Side-chain substitutions in a minibinder for integration host factor subunit alpha

The target is the alpha subunit of integration host factor, a DNA-bending protein, here from Alphaproteobacteria. Its binding site spans helices and strands, with hydrophobic patches bordered by charged side chains.

Target sequence: MNKTLTRADLAEAIYSKVGISKVESSDIVDQIFEEIILELIDGKSVKLSSFGSFMVRDKKQRIGRNPKTKEEAVINARRVVVFRASKELKNKVIND

The binder has 83 residues and meets this site with several helices and a short strand.

Starting binder sequence: DPWELEFDLDEFIEAFRHSDKPIDYLKKNMPLPDGSERQQQRLAILAIAYLFGRVLERRGYSPERIAEAEARLAEALFEEADQ

Folding the sequences together gives this model.
């Protein structure tokens, strides 16, 4: 694998290979990425059938320690996305 | 569990909203402990194809059309990435 795919590549593929209009294909690309973002911002899980799920976890502020230097630092509160693959996805990757 | 991954949500949003290379972000951040870069790229492409299918569903496409569109998009992106 030696090519990085861009938003433009995605829109072109939708237009040329799927056969959706150029304007709609561009709108779909934007919606693909907003689809998952908006649900995760609301703290909801996003489940993709046969692929996996994305979930949100809250991480509270705490004091962390550099394992090499033992220096302490504040780790700010944050939210994280947890991805969990489905069995179907694992089988597809392992067997391919 | 090597199939359970954690991402910073703010970084995820930044990559998906503002980068022209969100597929590259998914590739780099969906670790397969034993996976090649090719396998990680294919995983990212599949994620995009399934999200594409959900978008088509919301736009009123039929299930048969969605299944065809998902397959065509994934195949096109696999071929594009291999060039």
């Amino acid at each position: 694998m030696n090519k990085t795919l861009t938003r433009a590549d995605l829109a072109e593929a939708i237009y040329s290979k799927v056969g959706i209009s150029k304007v709609e294909s561009s709108d779909i690309v934007d919606q693909i990425f907003e689809e998952i973002i908006l649900e995760l911002i609301d703290g909801k899980s996003v489940k993709l059938s046969s692929f996996g799920s994305f979930m949100v976890r809250d991480k509270k502020q705490r004091i962390g320690r550099n394992p090499k230097t033992k220096e302490e630092a504040v780790i700010n509160a944050r939210r994280v996305v947890v991805f969990r693959a489905s069995k179907e996805l694992k089988n597809k990757v392992i067997n391919d | 569990d090597p199939w359970e991954l954690e991402f910073d949500l703010d970084e995820f949003i930044e990559a998906f909203r503002h980068s022209d290379k969100p597929i590259d972000y998914l590739k780099k951040n969906m670790p397969l402990p034993d996976g090649s870069e090719r396998q990680q790229q294919r995983l990212a492409i599949l994620a995009i194809a399934y999200l594409f299918g959900r978008v088509l569903e919301r736009r009123g496409y039929s299930p048969e059309r969605i299944a065809e569109a998902e397959a065509r998009l994934a195949e096109a992106l696999f071929e594009e990435a291999d060039q």

All interfaces here are computer-generated, and the effects on binding are predicted from them rather than measured. Each design makes one substitution in the parent, meaning the best binder so far.

What happens with serine in place of the starting binder's Arg54, in helix 3?

Prediction: The substitution is predicted to diminish binding. Arg54 forms a salt bridge with target Glu39 and rests against target Leu48. Serine loses the bridge and only grazes the leucine, suggesting that arginine's reach and charge are useful here. The starting binder remains the parent.

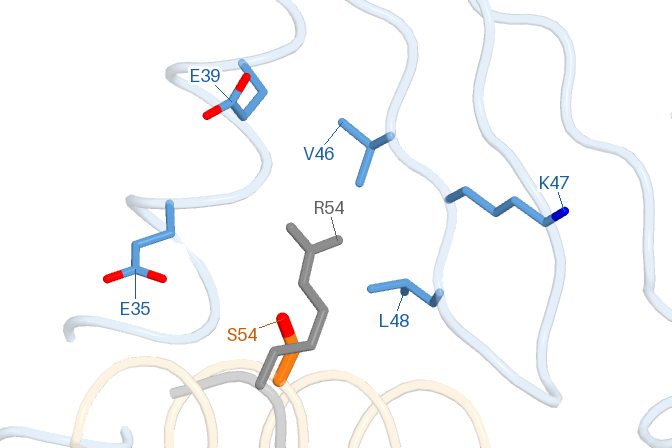
Serine (orange) in place of binder Arg54 (gray), with target residues including Glu35, Glu39 and Leu48 in blue. Only one of the repeated predictions is pictured each time, with dashes for its possible hydrogen bonds; the text goes by what most predictions agree on, which may be fewer bonds.

How does the binder fare with glutamate in place of Arg65, in helix 4?

Prediction: The modelled interface holds about level. The hydrogen bond from Arg65 to the backbone of target Val18 disappears, and glutamate finds no lasting partner. That bond appears dispensable, but the substitution is not carried forward.

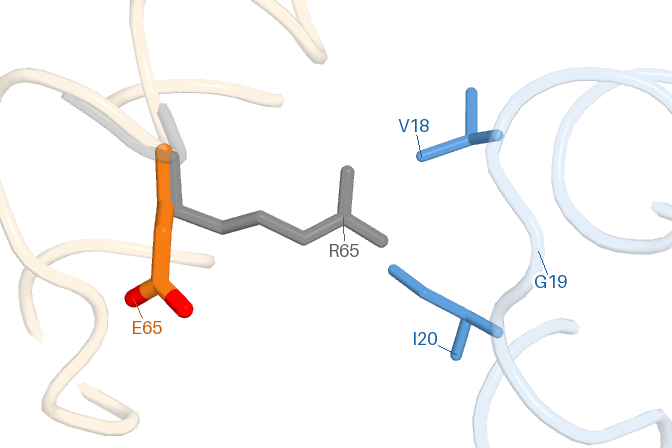
Glutamate in place of binder Arg65, near target Val18, Gly19 and Ile20.

What is the effect of glutamine in place of Phe52, in the binder's helix 3?

Prediction: This is predicted to be harmful. The phenylalanine ring nestles among target Ile14, Val18, Ile20, Ile28 and Ile32, whereas glutamine merely brushes Ile14, Val18 and Ile32. A slimmer, polar side chain probably fills this hydrophobic patch poorly. Phe52 stays.

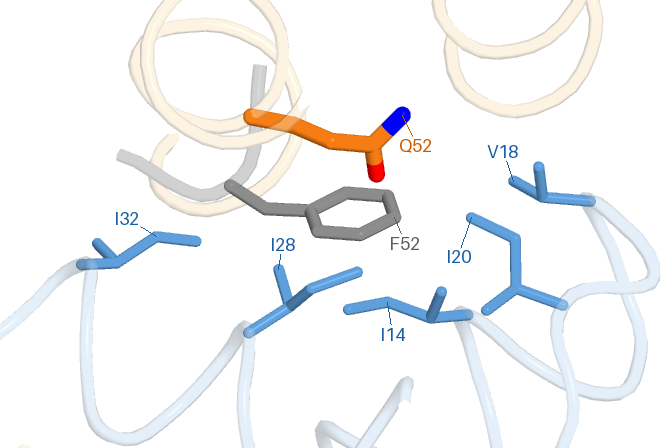
Glutamine in place of binder Phe52, with target Ile14, Val18, Ile20, Ile28 and Ile32.

What follows from phenylalanine in place of Leu5, on the binder's strand?

Prediction: The modelled interface improves. Both residues make a backbone hydrogen bond with target Phe83, but phenylalanine also lays its side chain against that residue. Adding aromatic contact while preserving the strand pairing plausibly explains the gain, though contacts elsewhere shift too. This design becomes the parent.

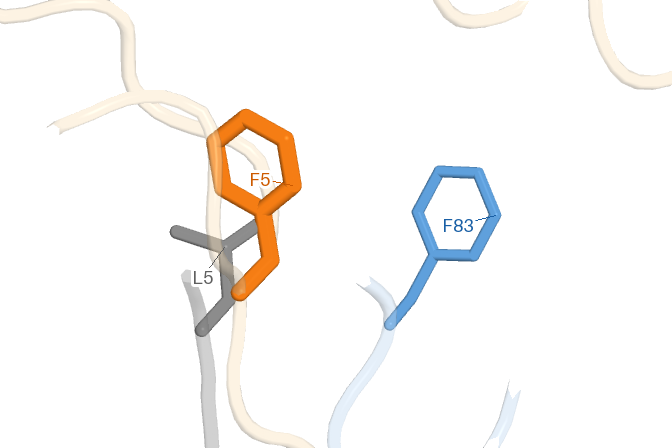
Phenylalanine in place of binder Leu5, beside target Phe83.

Farther along that strand, what does tyrosine in place of Asp8 do?

Prediction: Binding is predicted to stay about the same. Aspartate only skims target Arg78 and Arg79, while tyrosine leans on target Arg78 and Val80. Binder Asp10 and Glu11 also gain salt bridges to that Arg78. The added contacts do not explain the flat outcome, and the parent keeps Asp8.

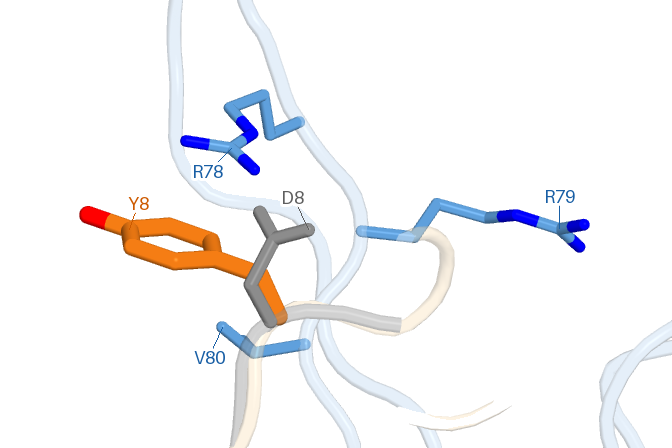
Tyrosine in place of binder Asp8, with target Arg78, Arg79 and Val80.

How does the interface respond to tyrosine in place of Leu43, in the binder's helix 3?

Prediction: The modelled interface deteriorates. Either side chain touches target Leu89 and Val93, but with tyrosine, binder Arg42 and Leu46 both lose contact with that valine, and Leu46 also parts from target Lys92. The larger ring may unsettle its neighbors. Leu43 is retained.

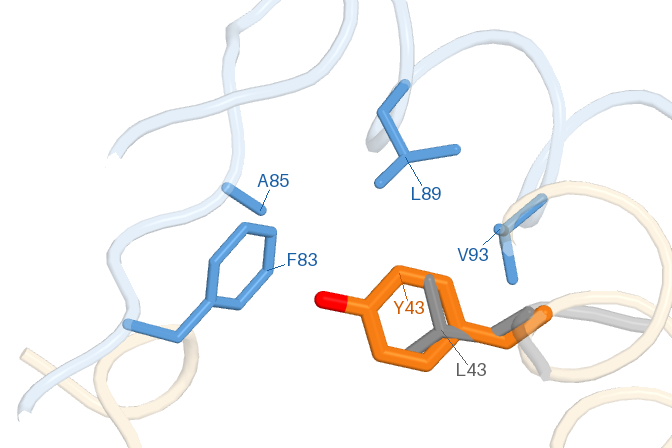
Tyrosine in place of binder Leu43, with target Phe83, Ala85, Leu89 and Val93.

What about glutamate in place of Trp3, in the loop before the binder's strand?

Prediction: It is predicted to diminish binding sharply. Trp3 lies against target Ala85, Lys90, Val93 and Ile94, and its backbone hydrogen-bonds to that of Ala85. Glutamate gives up all of this for faint contact with target Phe83 and Arg84. The large ring probably anchors this end of the strand, and the parent keeps it.

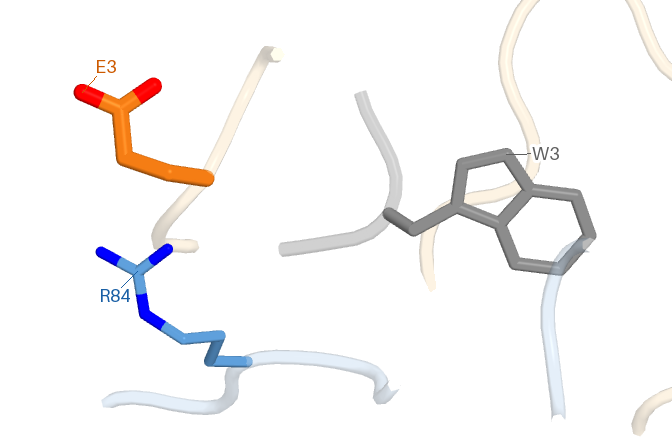
Glutamate in place of binder Trp3, near target Arg84, with the parent overlaid on the new pose.

What comes of phenylalanine in place of Leu56, in the binder's helix 3?

Prediction: The substitution is predicted to be harmful. Leucine hardly reaches target Ile20 and Ile28, and phenylalanine makes firmer contact with Ile20. However, binder Tyr50 loses its contact with target Leu48 and its hydrogen bond to target Ser49, while other contacts form. The rearrangement may cost more than the ring gains, but no clear cause stands out. Leu56 stays.

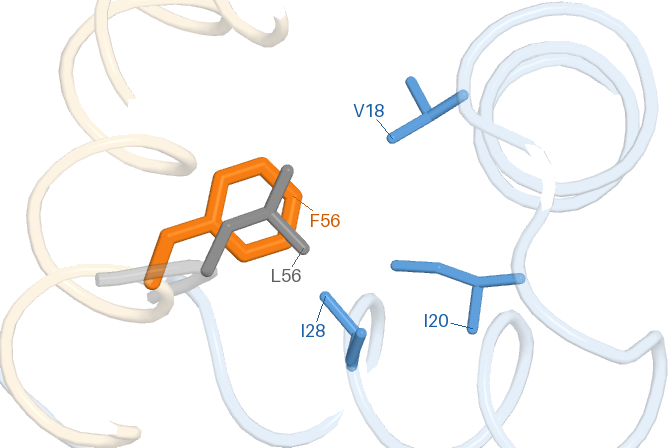
Phenylalanine in place of binder Leu56, with target Val18, Ile20 and Ile28.

In the binder's helix 1, how does isoleucine in place of Phe16 compare with the parent?

Prediction: It is predicted to be harmless, with no clear gain. Isoleucine preserves the backbone hydrogen bond to target Arg7 and the contact with target Phe33, and also reaches target Ile37. A branched hydrophobic side chain seems to serve as well as the ring. The parent is unchanged.

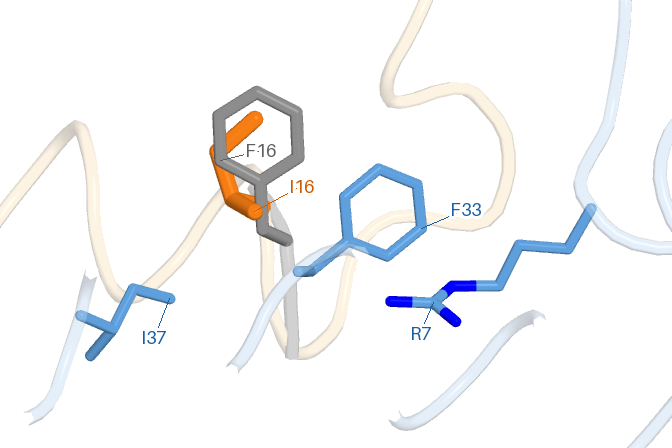
Isoleucine in place of binder Phe16, with target Arg7, Phe33 and Ile37.

One turn earlier in that helix, what happens with alanine in place of Phe12?

Prediction: Alanine is predicted to diminish binding. Phe12 sits against target Ile37, Leu40 and Phe54, whereas alanine maintains no contact with the target. Its methyl group is presumably too short to cover this hydrophobic surface. Phe12 is kept.

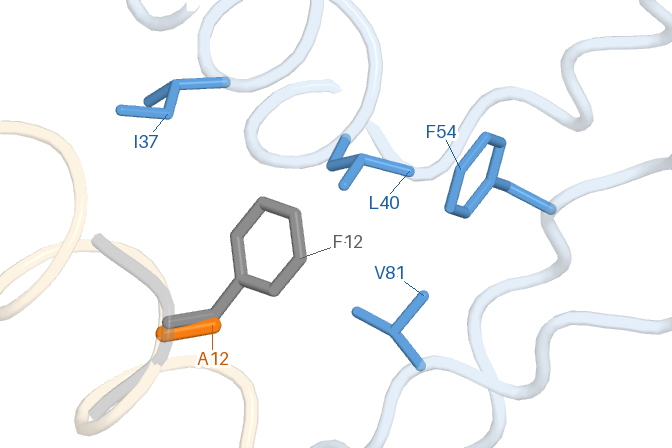
Alanine in place of binder Phe12, with target Ile37, Leu40, Phe54 and Val81.

What does asparagine in place of Trp3 do in the binder's opening loop?

Prediction: The modelled interface deteriorates greatly. Asparagine hydrogen-bonds to target Lys90, but loses the backbone bond to target Ala85 and the nonpolar contacts extending to target Val93 and Ile94. Since this neutral residue suffers as glutamate does, loss of the ring is a likelier cause than charge. The design is set aside.

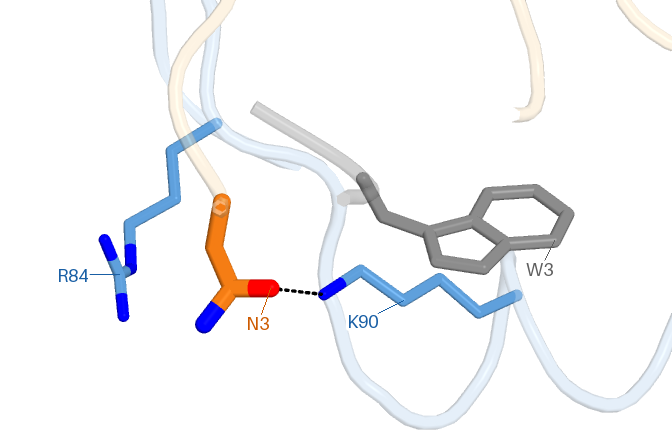
Asparagine in place of binder Trp3, near target Arg84 and Lys90, with the parent overlaid on the new pose.

How does lysine in place of Ile13, in the binder's helix 1, affect the design?

Prediction: Lysine is predicted to be harmful. Isoleucine spans target Ile37 and Ile41, while lysine retains only Ile41, and neighboring binder Phe12 loses touch with target Phe54. A flexible, charged side chain is probably a poorer match for these nonpolar partners. Ile13 remains.

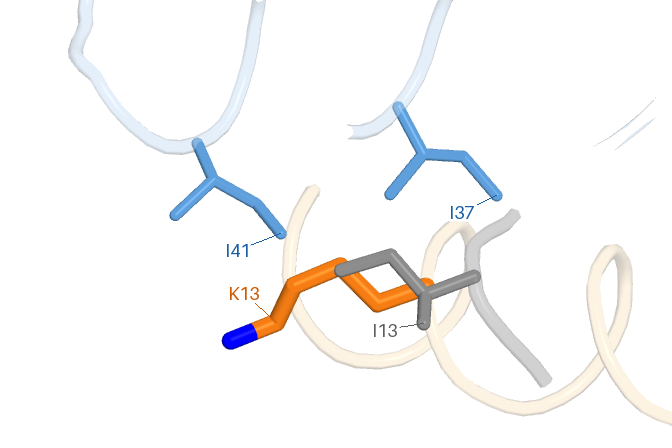
Lysine in place of binder Ile13, beside target Ile37 and Ile41.

What is the outcome with aspartate in place of Trp3, near the binder's amino terminus?

Prediction: This is predicted to be very harmful. Aspartate forms a salt bridge with target Lys90, but the backbone bond to target Ala85 and the ring's hydrophobic contacts vanish. An ion pair, which must compete with water, apparently cannot make up for the surface that tryptophan buries. Trp3 stays.

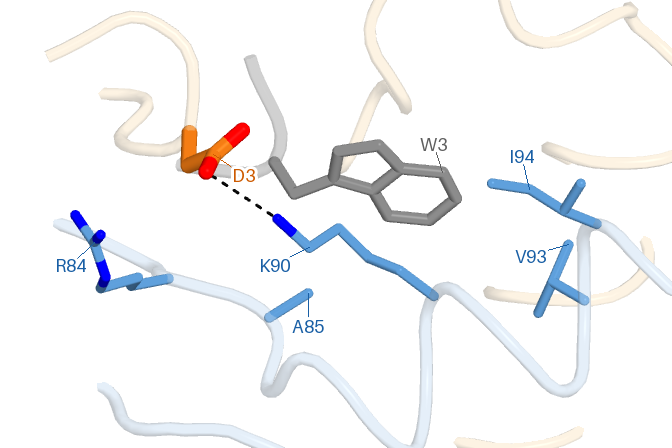
Aspartate in place of binder Trp3, with target Arg84, Ala85, Lys90, Val93 and Ile94.

What results from isoleucine in place of Ala47, in the binder's helix 3?

Prediction: The substitution is predicted to boost binding. Alanine contacts only target Phe51, whereas isoleucine also reaches target Phe83, probably filling space beside these rings. Binder Phe5 and Met30 give up their own packing against that Phe83, although Phe5 keeps its backbone bond. This design, carrying Phe5 and Ile47, becomes the parent.

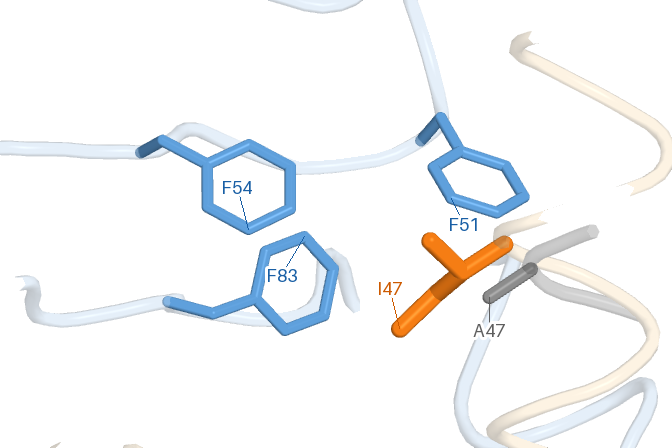
Isoleucine in place of binder Ala47, with target Phe51, Phe54 and Phe83.

Near the end of the same helix, what happens with threonine in place of Arg59?

Prediction: Little changes in predicted binding. Arg59 makes a salt bridge with target Glu24, hydrogen-bonds to target Gln31 and lies along target Ile28. Threonine keeps none of these, so the contacts alone do not explain the result. Water may compensate for the polar ones. The parent retains Arg59.

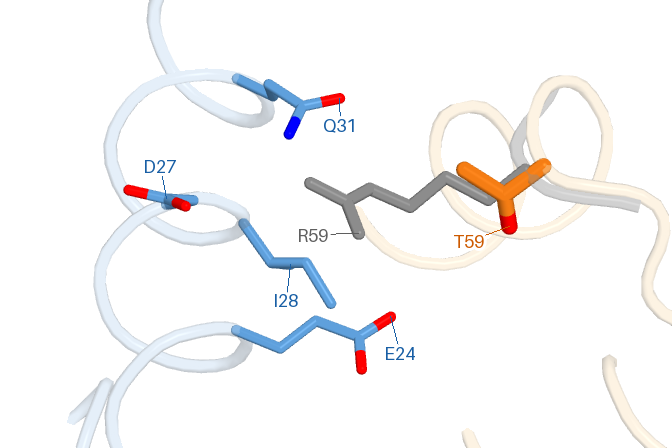
Threonine in place of binder Arg59, with target Glu24, Asp27, Ile28 and Gln31.

How does the binder fare with phenylalanine in place of Trp3, just ahead of its strand?

Prediction: The exchange is predicted to be harmless, leaving binding about level. Phenylalanine preserves the backbone bond to target Ala85 and the contacts with target Ala85, Lys90, Val93 and Ile94. Set beside the glutamate, asparagine and aspartate designs, this suggests a need for a large hydrophobic side chain, which either ring can meet. The substitution is not carried forward.

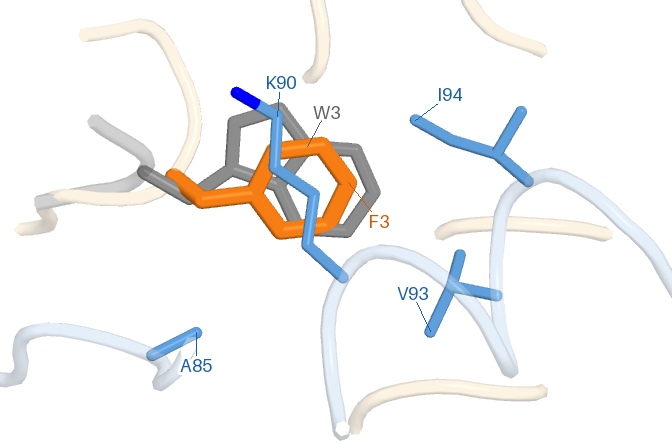
Phenylalanine in place of binder Trp3, with target Ala85, Lys90, Val93 and Ile94.

The best design overall has phenylalanine in place of Leu5 and isoleucine in place of Ala47. Together they are predicted to boost binding greatly over the starting binder, and the interface is modelled with confidence.

Final binder sequence: DPWEFEFDLDEFIEAFRHSDKPIDYLKKNMPLPDGSERQQQRLAILIIAYLFGRVLERRGYSPERIAEAEARLAEALFEEADQ

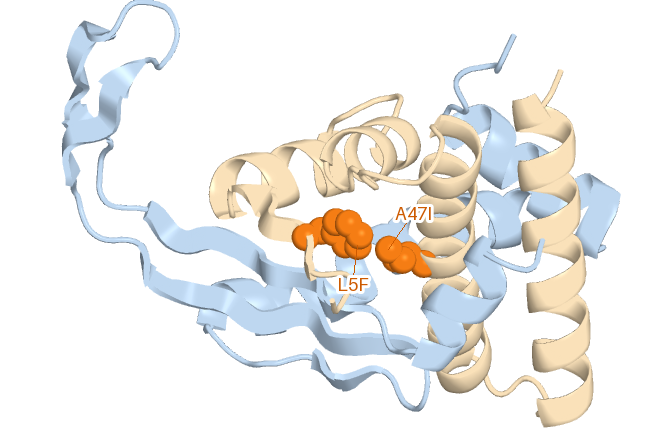
The whole final complex, with the target pale blue, the binder pale orange and the side chains that differ from the start as orange spheres.

For this target, the predictions favor well-fitted hydrophobic side chains around a strand that pairs with the target's backbone. Binder position 3 does well with tryptophan or phenylalanine against target Ala85, Val93 and Ile94. Near target Phe83, phenylalanine is preferred to leucine at binder position 5, and isoleucine to alanine at position 47. Binder Phe12, Ile13 and Phe52 appear to carry the interface along the target's helices, while position 16 accepts phenylalanine or isoleucine. Among the binder's charged residues, Arg54, near target Glu35 and Glu39, is worth keeping, whereas Asp8, Arg59 and Arg65 tolerate the replacements tried.

The predictions disfavor trading the binder's hydrophobic side chains for polar or charged ones at positions 3, 13 and 52, or shrinking position 12 to alanine. Extra bulk is favored only in certain places, since leucine outperforms the aromatic residues tried at binder positions 43 and 56.